The starting design was a 123-residue nanobody modelled against a DUF6538 domain-containing protein from Desulfovibrionaceae.

Target: MPRIARSPNHLYLKGTTYYFRHVVPSALRHSLGRSEIRMSLRTGYLAEARPKARILASCVKQVLTCQFTRSSV

Starting nanobody: QVQLQESGGGLVQPGGSLRLSCAASGDIDSINLMGWYRQAPGHQRELVAVKFSDDTTYYTESVKGRFTISRDNARKMVYLQMNSLKPEDTAVYYCNALSVRASRGSVVLEDYWGQGTQVTVSS

Computed backbone of the complex, before any changes:
């Protein structure tokens, strides 16, 4: 668990750039071949990175749980 | 803005193969994931496969081992190789791209869809 109360587990700094991280549930790790999904958020500013990570985490969770139904645009 | 164009759909016999292609154009450097969804008549659109920008792939259970998603990063194309096709794979297949982008003072989710390509598997 993170040492900071209520800190999100989806964000980390690599050099000067924030990255998104999402832990892959243990049941899916063999299938996906990874324990985490990691993607650059292309920003060094926490004020941008935090909301990007929150939105992306919601989208990734929906994909990984197959509870996602998307209508055409 | 991004535009998506699918190709490669068609009619195929059970056990056959098809390869679907999706080309993305426009401002494509911010795309976080690309993938394929399908919709059969009378059914909700469902996820088939997705490729994240870190190259992680995810497949719905019914297609694992038969379908393979791949990506040409230089050309911003994604492919779906569909092998061992079954009648239940019959559907319109849609390419999707999703981007989380900063705009002034806020963050916007951009969700792009192609027009769809028909895949029909019948004897």
């Amino acid at each position: 668990m993170p040492r900071i109360a209520r800190s999100p587990n989806h964000l980390y700094l690599k050099g000067t750039t924030y990255y998104f991280r999402h832990v892959v549930p243990s049941a899916l790790r063999h299938s996906l071949g990874r324990s985490e999904i990691r993607m650059s958020l292309r920003t060094g500013y926490l004020a941008e990175a935090r909301p990007k990570a929150r939105i992306l985490a919601s989208c990734v969770k929906q994909v990984l749980t197959c509870q996602f139904t998307r209508s055409s645009v | 803005q991004v535009q998506l164009q699918e190709s490669g759909g068609g009619l195929v016999q059970p056990g056959g193969s098809l390869r679907l292609s999706c080309a993305a154009s426009g401002d494509i450097d911010s795309i976080n994931l690309m993938g394929w969804y399908r919709q059969a008549p009378g059914h909700q659109r469902e996820l088939v496969a997705v490729k994240f920008s870190d190259d992680t792939t995810y497949y719905t259970e019914s297609v694992k081992g038969r379908f393979t998603i791949s990506r040409d990063n230089a050309r911003k194309m994604v492919y779906l190789q569909m092998n061992s096709l079954k009648p239940e794979d019959t559907a319109v297949y849609y390419c999707n791209a999703l981007s989380v982008r900063a705009s002034r003072g806020s963050v916007v989710l951009e969700d792009y869809w192609g027009q769809g390509t028909q895949v029909t598997v019948s004897s």

Residues are numbered sequentially along each chain, not by an antibody scheme. The nanobody's CDR2 lay against the target's Arg34 and the strand from Glu36 to Ser40, and reached the helical residues Leu32, Val60, Val63 and Leu64. CDR3 followed the target helix from Glu48 to Cys59, while CDR1 met Arg42 and Leu56. Framework residues covered part of the target's tail, from Phe68 to Ser72. All structures were models, and computation, not experiment, decided whether each mutation helped, hurt or left binding alone.

## Mutant 1: T56S, G105S, D111N

In the binder, Thr56 touched the target's Leu32, Arg34 and Ile37 and hydrogen-bonded to Arg34. Gly105 had no steady contact, and Asp111 formed a salt bridge with the target's Arg70. The mutant ranked worse than the starting design and could not be placed confidently on the target. Losing a methyl group at 56 or a charge at 111 may have mattered, but the mutations were not separated here.

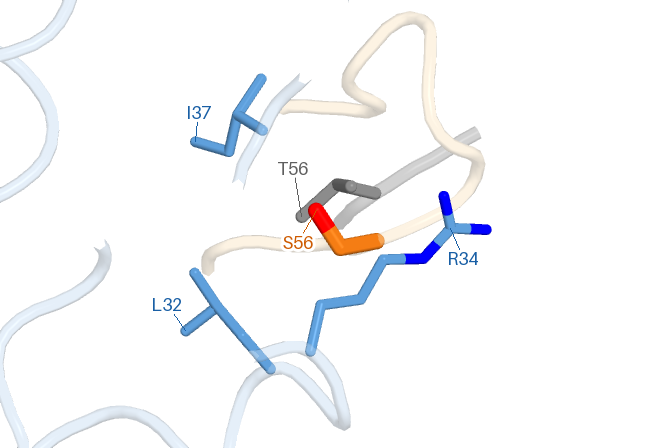
T56S overlaid on the earlier pose near Leu32, Arg34 and Ile37, with the old side chain gray, the new one orange and target residues blue. Dashes in these pictures mark polar contacts in a single prediction; some don't hold up in repeat predictions, and the text doesn't count them.

## Mutant 2: S53P, D54E, D55Y

Ser53 in CDR2 rested against the target's Met39, and Asp55 only grazed Arg34. Asp54 made a salt bridge and a backbone hydrogen bond with Arg34, and also lay against Arg38, hydrogen-bonding to its backbone. The combination was computed to be unfavorable, with no reliable binding pose. Proline restricts the backbone and glutamate holds its charge farther out, so either could have upset this turn.

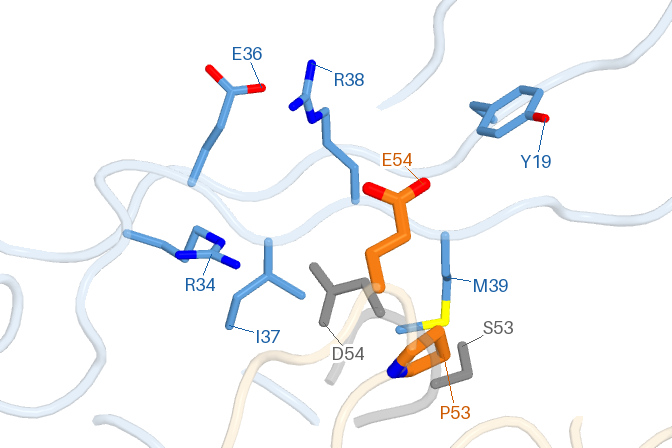
D54E and S53P beside the target's Arg34, Ile37, Arg38 and Met39.

## Mutant 3: S53T

This mutation added a methyl group to the binder serine touching the target's Met39. The mutant was expected to be a weaker binder than the starting design, and its placement was uncertain. Since the hydroxyl remained, the turn may have had little tolerance for a branched side chain.

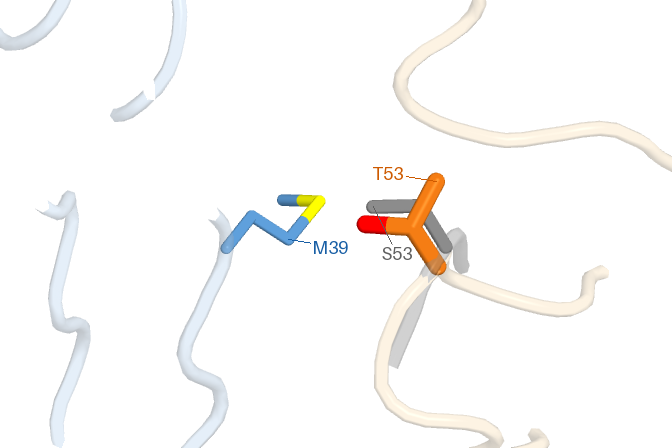
S53T next to the target's Met39.

## Mutant 4: S53V, Y58S, D111L

Besides Ser53 by the target's Met39 and Asp111 by Arg70, this mutant changed the binder's Tyr58, whose ring covered Leu28, Leu32, Val63, Leu64 and Cys66. It ranked far worse, and no dependable pose emerged. Serine could hardly have covered that hydrophobic patch, though branching at 53 and the lost charge at 111 were also suspects.

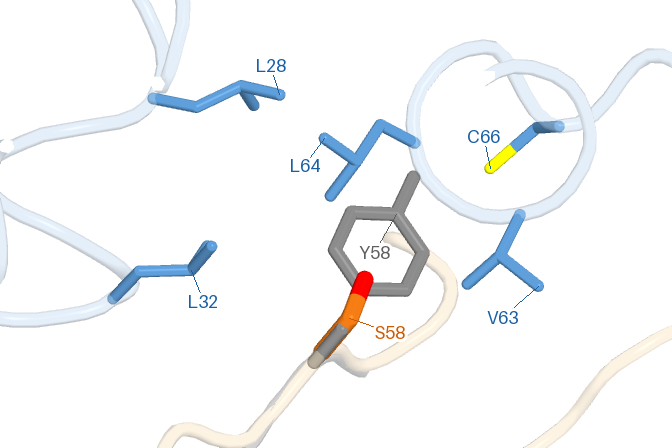
Y58S overlaid on the earlier pose, with the target's Leu28, Leu32, Val63, Leu64 and Cys66.

## Mutant 5: S30N, D54F, L109I

The binder's Ser30 brushed the target's Arg42, Asp54 engaged Arg34 and Arg38, and Leu109 leaned on Ile55 and Cys59. Together the mutations were computed to be strongly unfavorable, leaving the docking unresolved. Phenylalanine cannot form a salt bridge, which made D54F a plausible but unisolated cause.

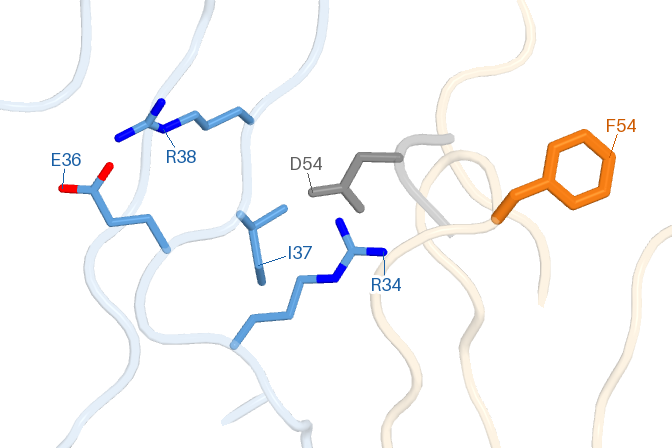
D54F overlaid on the earlier pose near the target's Arg34, Glu36, Ile37 and Arg38.

## Mutant 6: D29A, S30R, D111E

In CDR1, Asp29 made a backbone hydrogen bond to the target's Arg42, which Ser30 touched lightly. In CDR3, Asp111 paired with Arg70. The mutant was expected to be a much weaker binder, and its complex was too uncertain to read. Removing an acid and adding an arginine near Arg42 may have caused repulsion, although the longer side chain at 111 could have contributed.

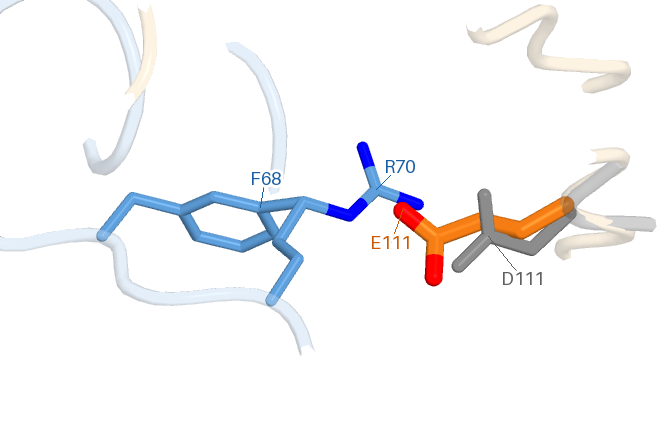
D111E overlaid on the earlier pose near the target's Phe68 and Arg70.

## Mutant 7: T56I

The binder's Thr56 sat among the target's Leu32, Arg34 and Ile37, hydrogen-bonded to the arginine. With isoleucine there, the design ranked worse and lacked a trustworthy pose. Isoleucine keeps threonine's branching but is larger and has no hydroxyl, which suggested that hydrophobic bulk alone did not suit this spot.

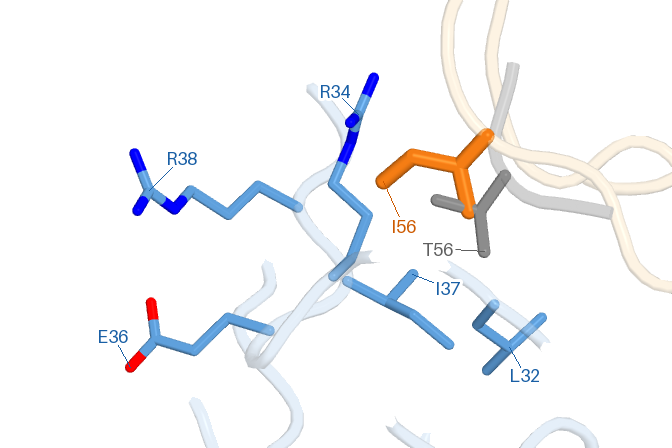
T56I among the target's Leu32, Arg34, Glu36, Ile37 and Arg38.

## Mutant 8: T56S

Here the same binder threonine, beside the target's Leu32, Arg34 and Ile37, lost only its methyl group. This was computed to be highly unfavorable, and no convincing pose was found. The methyl may have filled space against the hydrophobic residues while orienting the hydroxyl. Why mutant 1, which also carried T56S, suffered less was unexplained.

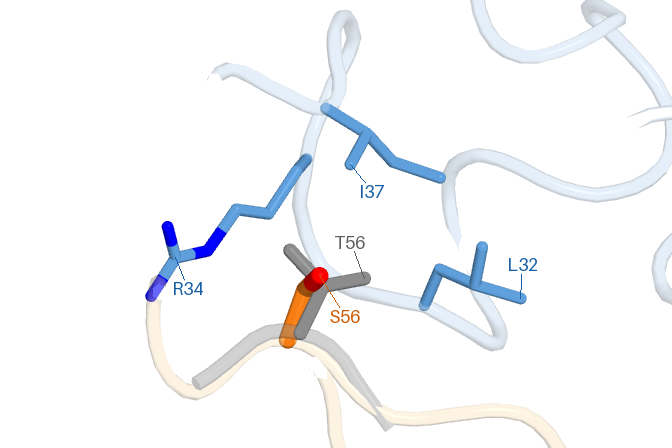
T56S alone, overlaid on the earlier pose by the target's Leu32, Arg34 and Ile37.

## Mutant 9: N32A, L98D, V107Q

These binder positions all faced one target helix: Asn32 met Leu56, Leu98 met Cys59, and Val107 met Pro51, Lys52 and Ile55. The mutant ranked far below the starting design, with no settled position on the target. Polar groups at 98 and 107 probably suited this largely nonpolar surface poorly, but N32A could equally have been responsible.

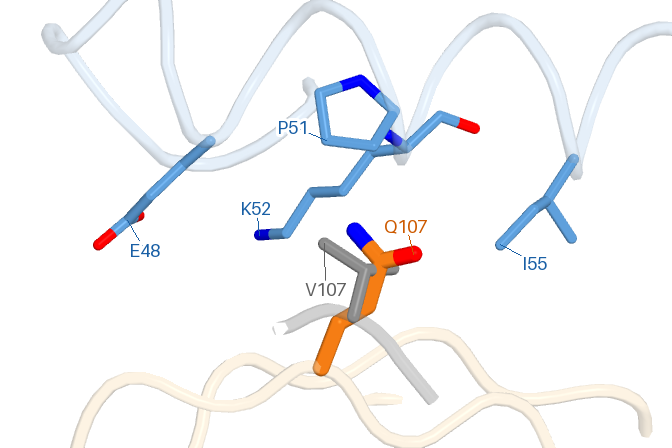
V107Q overlaid on the earlier pose near the target's Glu48, Pro51, Lys52 and Ile55.

## Mutant 10: S53A, T57G, L98I

The binder's Ser53 contacted the target's Met39, Thr57 skimmed Leu32, and Leu98 rested on Cys59. The result was expected to be a far weaker binder, and its modelled pose was unreliable. Losing a hydroxyl and introducing a flexible glycine might have loosened CDR2, so L98I could not be judged separately.

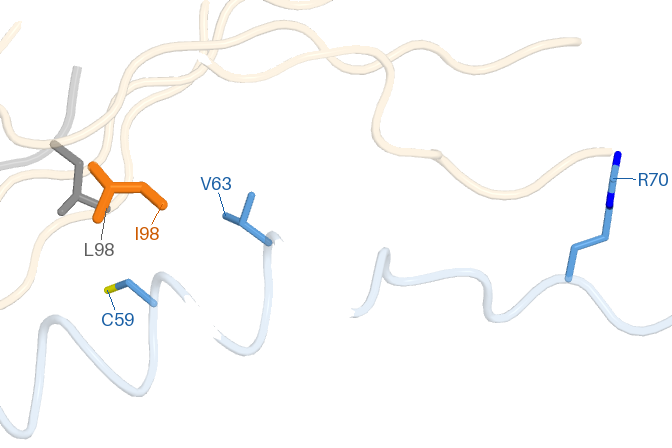
L98I near the target's Cys59, Val63 and Arg70.

## Mutant 11: L98V

This mutation shortened the CDR3 leucine that lay against the target's Cys59. It ranked better than the starting design and was carried forward as the best design so far. Val98 still touched Cys59, while the binder's Leu47 lost contact with Val63 and its Trp113 with Arg70. The contacts did not explain the gain, though valine's preference for strand conformations may have steadied the base of CDR3.

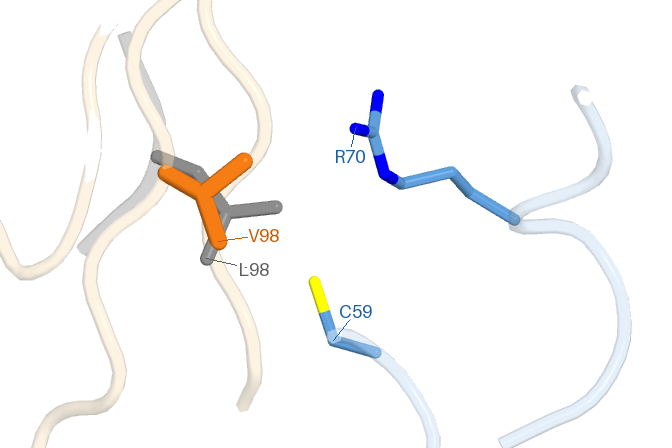
L98V with the target's Cys59 and Arg70.

## Mutant 12: V50A, F52I, L109F

The binder's Val50 touched the target's Val63, Phe52 nestled among Ile37, Met39 and Val60, and Leu109 met Ile55 and Cys59. Against the L98V design, these mutations were computed to be very unfavorable, and the binding mode became uncertain. Shrinking 50 and 52 may have left a cavity, or the new ring at 109 may have crowded the helix.

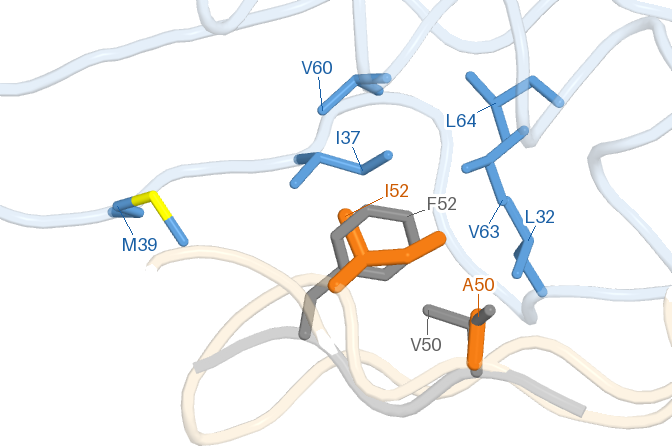
F52I and V50A facing the target's Ile37, Met39, Val60 and Val63.

## Mutant 13: R101E

This mutation reversed the charge of a CDR3 arginine that made only glancing contact with the target's Lys52. The mutant was expected to be a stronger binder and became the best design so far, now carrying L98V and R101E. Glu101 remained just as marginal a contact, with no salt bridge. The likely benefit was longer-range electrostatics, since a positive charge near the lysine had become negative.

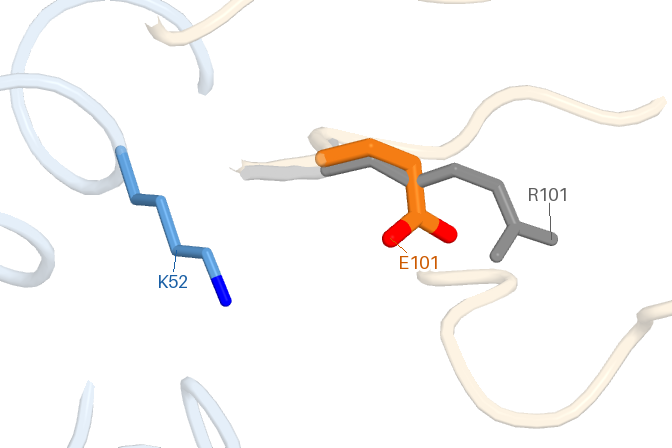
R101E beside the target's Lys52.

## Mutant 14: T56N

Asparagine replaced the binder threonine that touched the target's Leu32 and Ile37 and hydrogen-bonded to Arg34. The mutant ranked worse than the best design so far. Asn56 still touched Arg34 and Ile37, but left Leu32 and hydrogen-bonded to the Glu36 backbone instead of Arg34. The binder's Tyr58 also lost Leu32, while Phe52 gained the target's Leu64. The new contacts apparently did not replace threonine's combined polar and nonpolar fit.

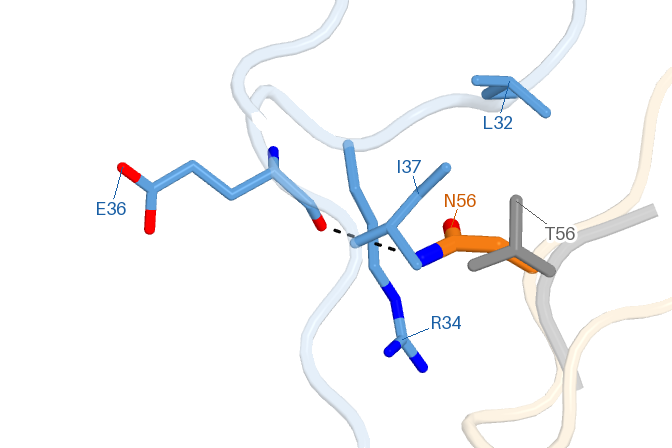
T56N with the target's Leu32, Arg34, Glu36 and Ile37.

## Mutant 15: T56S

The binder's Thr56, still against the target's Leu32, Arg34 and Ile37, was changed to serine with L98V and R101E present. The mutation was again computed to be strongly unfavorable, and gave no credible pose. The CDR3 changes evidently did not make up for the missing methyl.

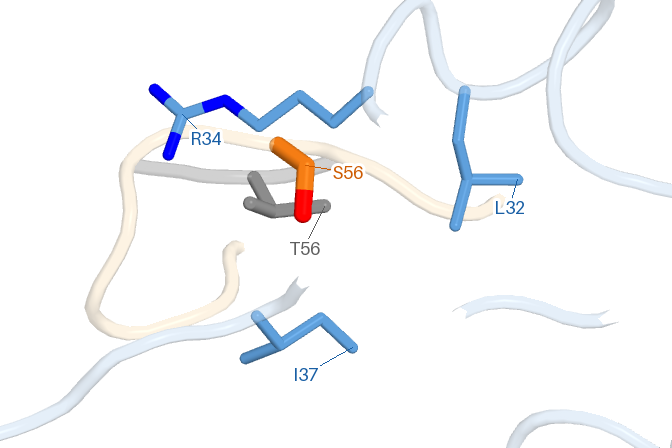
T56S overlaid on the pose of the L98V and R101E design, near the target's Leu32, Arg34 and Ile37.

## Mutant 16: N32A

This mutation trimmed the CDR1 asparagine that contacted the target's Leu56. The mutant was expected to be a much weaker binder than the best design so far, and could not be docked with confidence. That modest contact hardly accounted for the loss, so the amide may also have supported the binder's loops. N32A alone might therefore have sufficed to explain mutant 9.

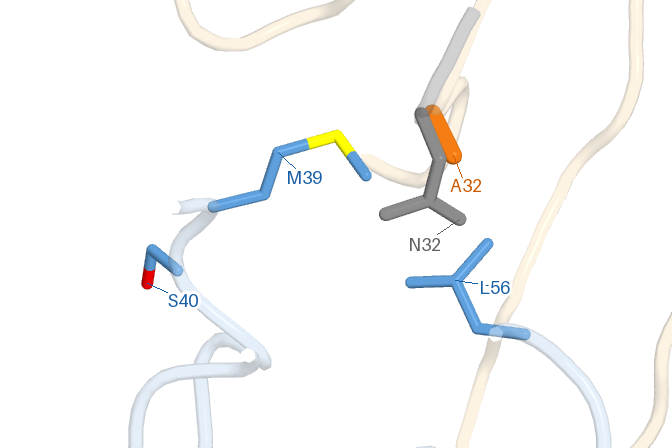
N32A overlaid on the earlier pose near the target's Met39, Ser40 and Leu56.

## Mutant 17: D54Y

Tyrosine replaced the binder aspartate that paired with the target's Arg34 and hydrogen-bonded to the Arg38 backbone. The design ranked far worse, with no well-defined pose. Together with the glutamate and phenylalanine mutants, both of which carried other mutations, this suggested that the site needed a short, negatively charged side chain.

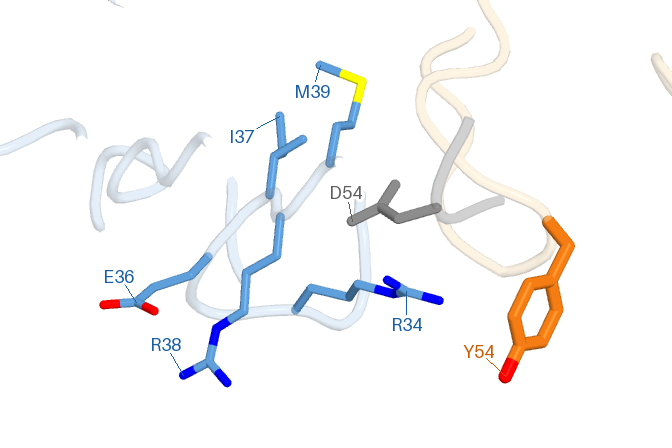
D54Y overlaid on the earlier pose along the target's Arg34, Ile37, Arg38 and Met39.

## Mutant 18: S30D, Y58F, V108T

In the best design so far, Ser30 just reached the target's Arg42, Tyr58 covered Leu28, Leu32, Leu64 and Cys66, and Val108 had no consistent contact. The combination was computed to be favorable, and all three mutations were kept. Asp30 lay against Arg42 and formed a salt bridge with it. Phe58 touched the target's Val63, Leu64 and Cys66 but no longer Leu28 or Leu32, and Thr108 made no steady contact. The new charge pair and the less polar ring were both plausible contributors, but neither was tested alone.

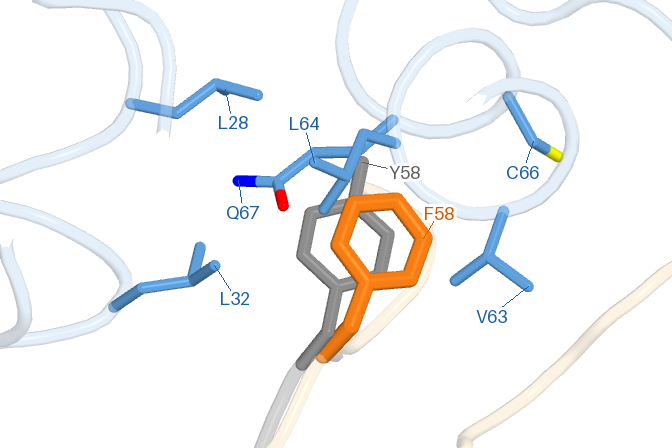
Y58F with the target's Leu28, Leu32, Val63, Leu64 and Cys66.

## The final design and what the predictions favor

The best design overall carried S30D, Y58F, L98V, R101E and V108T. It ranked far better than the start, and its predicted interface was confident.

Final nanobody: QVQLQESGGGLVQPGGSLRLSCAASGDIDDINLMGWYRQAPGHQRELVAVKFSDDTTFYTESVKGRFTISRDNARKMVYLQMNSLKPEDTAVYYCNAVSVEASRGSVTLEDYWGQGTQVTVSS

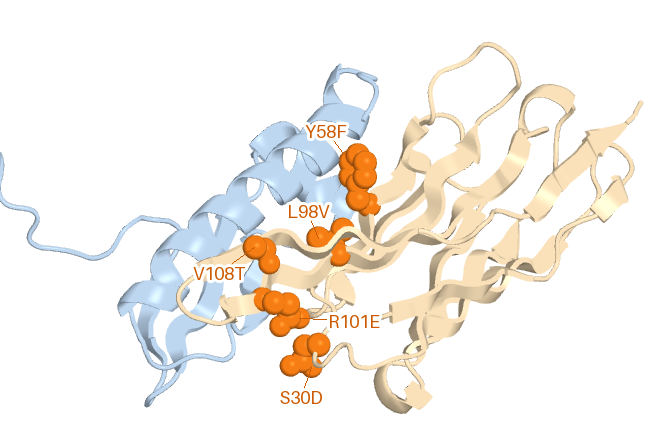
The whole final complex, with the target pale blue, the binder pale orange and the side chains that differ from the start as orange spheres.

The predictions favored keeping the CDR2 turn intact: Ser53 by the target's Met39, the short acidic Asp54 by Arg34 and Arg38, and Thr56, whose hydroxyl and methyl suited the mixed site of Arg34, Leu32 and Ile37. Asn32 in CDR1, against the target's Leu56, was also worth preserving.

The target's hydrophobic face, including Ile37, Met39, Val60, Val63 and Leu64, was covered by the binder's Leu47, Val50 and aromatic rings at 52 and 58. Val100, Val107 and Leu109 supplied aliphatic contacts along the helix from Pro51 to Cys59. Evidence for these positions came from the modelled contacts and, for some, from combined mutations. Valine was favored over leucine at 98, although its Cys59 contact was absent from the final model, as were the original contacts with the target's tail.

At the edges, the predictions favored acidic residues near the target's basic ones: Glu101 near Lys52 and, less certainly, Asp30 at Arg42. They argued against branching at 53, an aromatic ring at 54, serine, isoleucine or asparagine at 56, and alanine at 32. More tentatively, they also discouraged shrinking the hydrophobic side chains at the center of the interface or making them polar.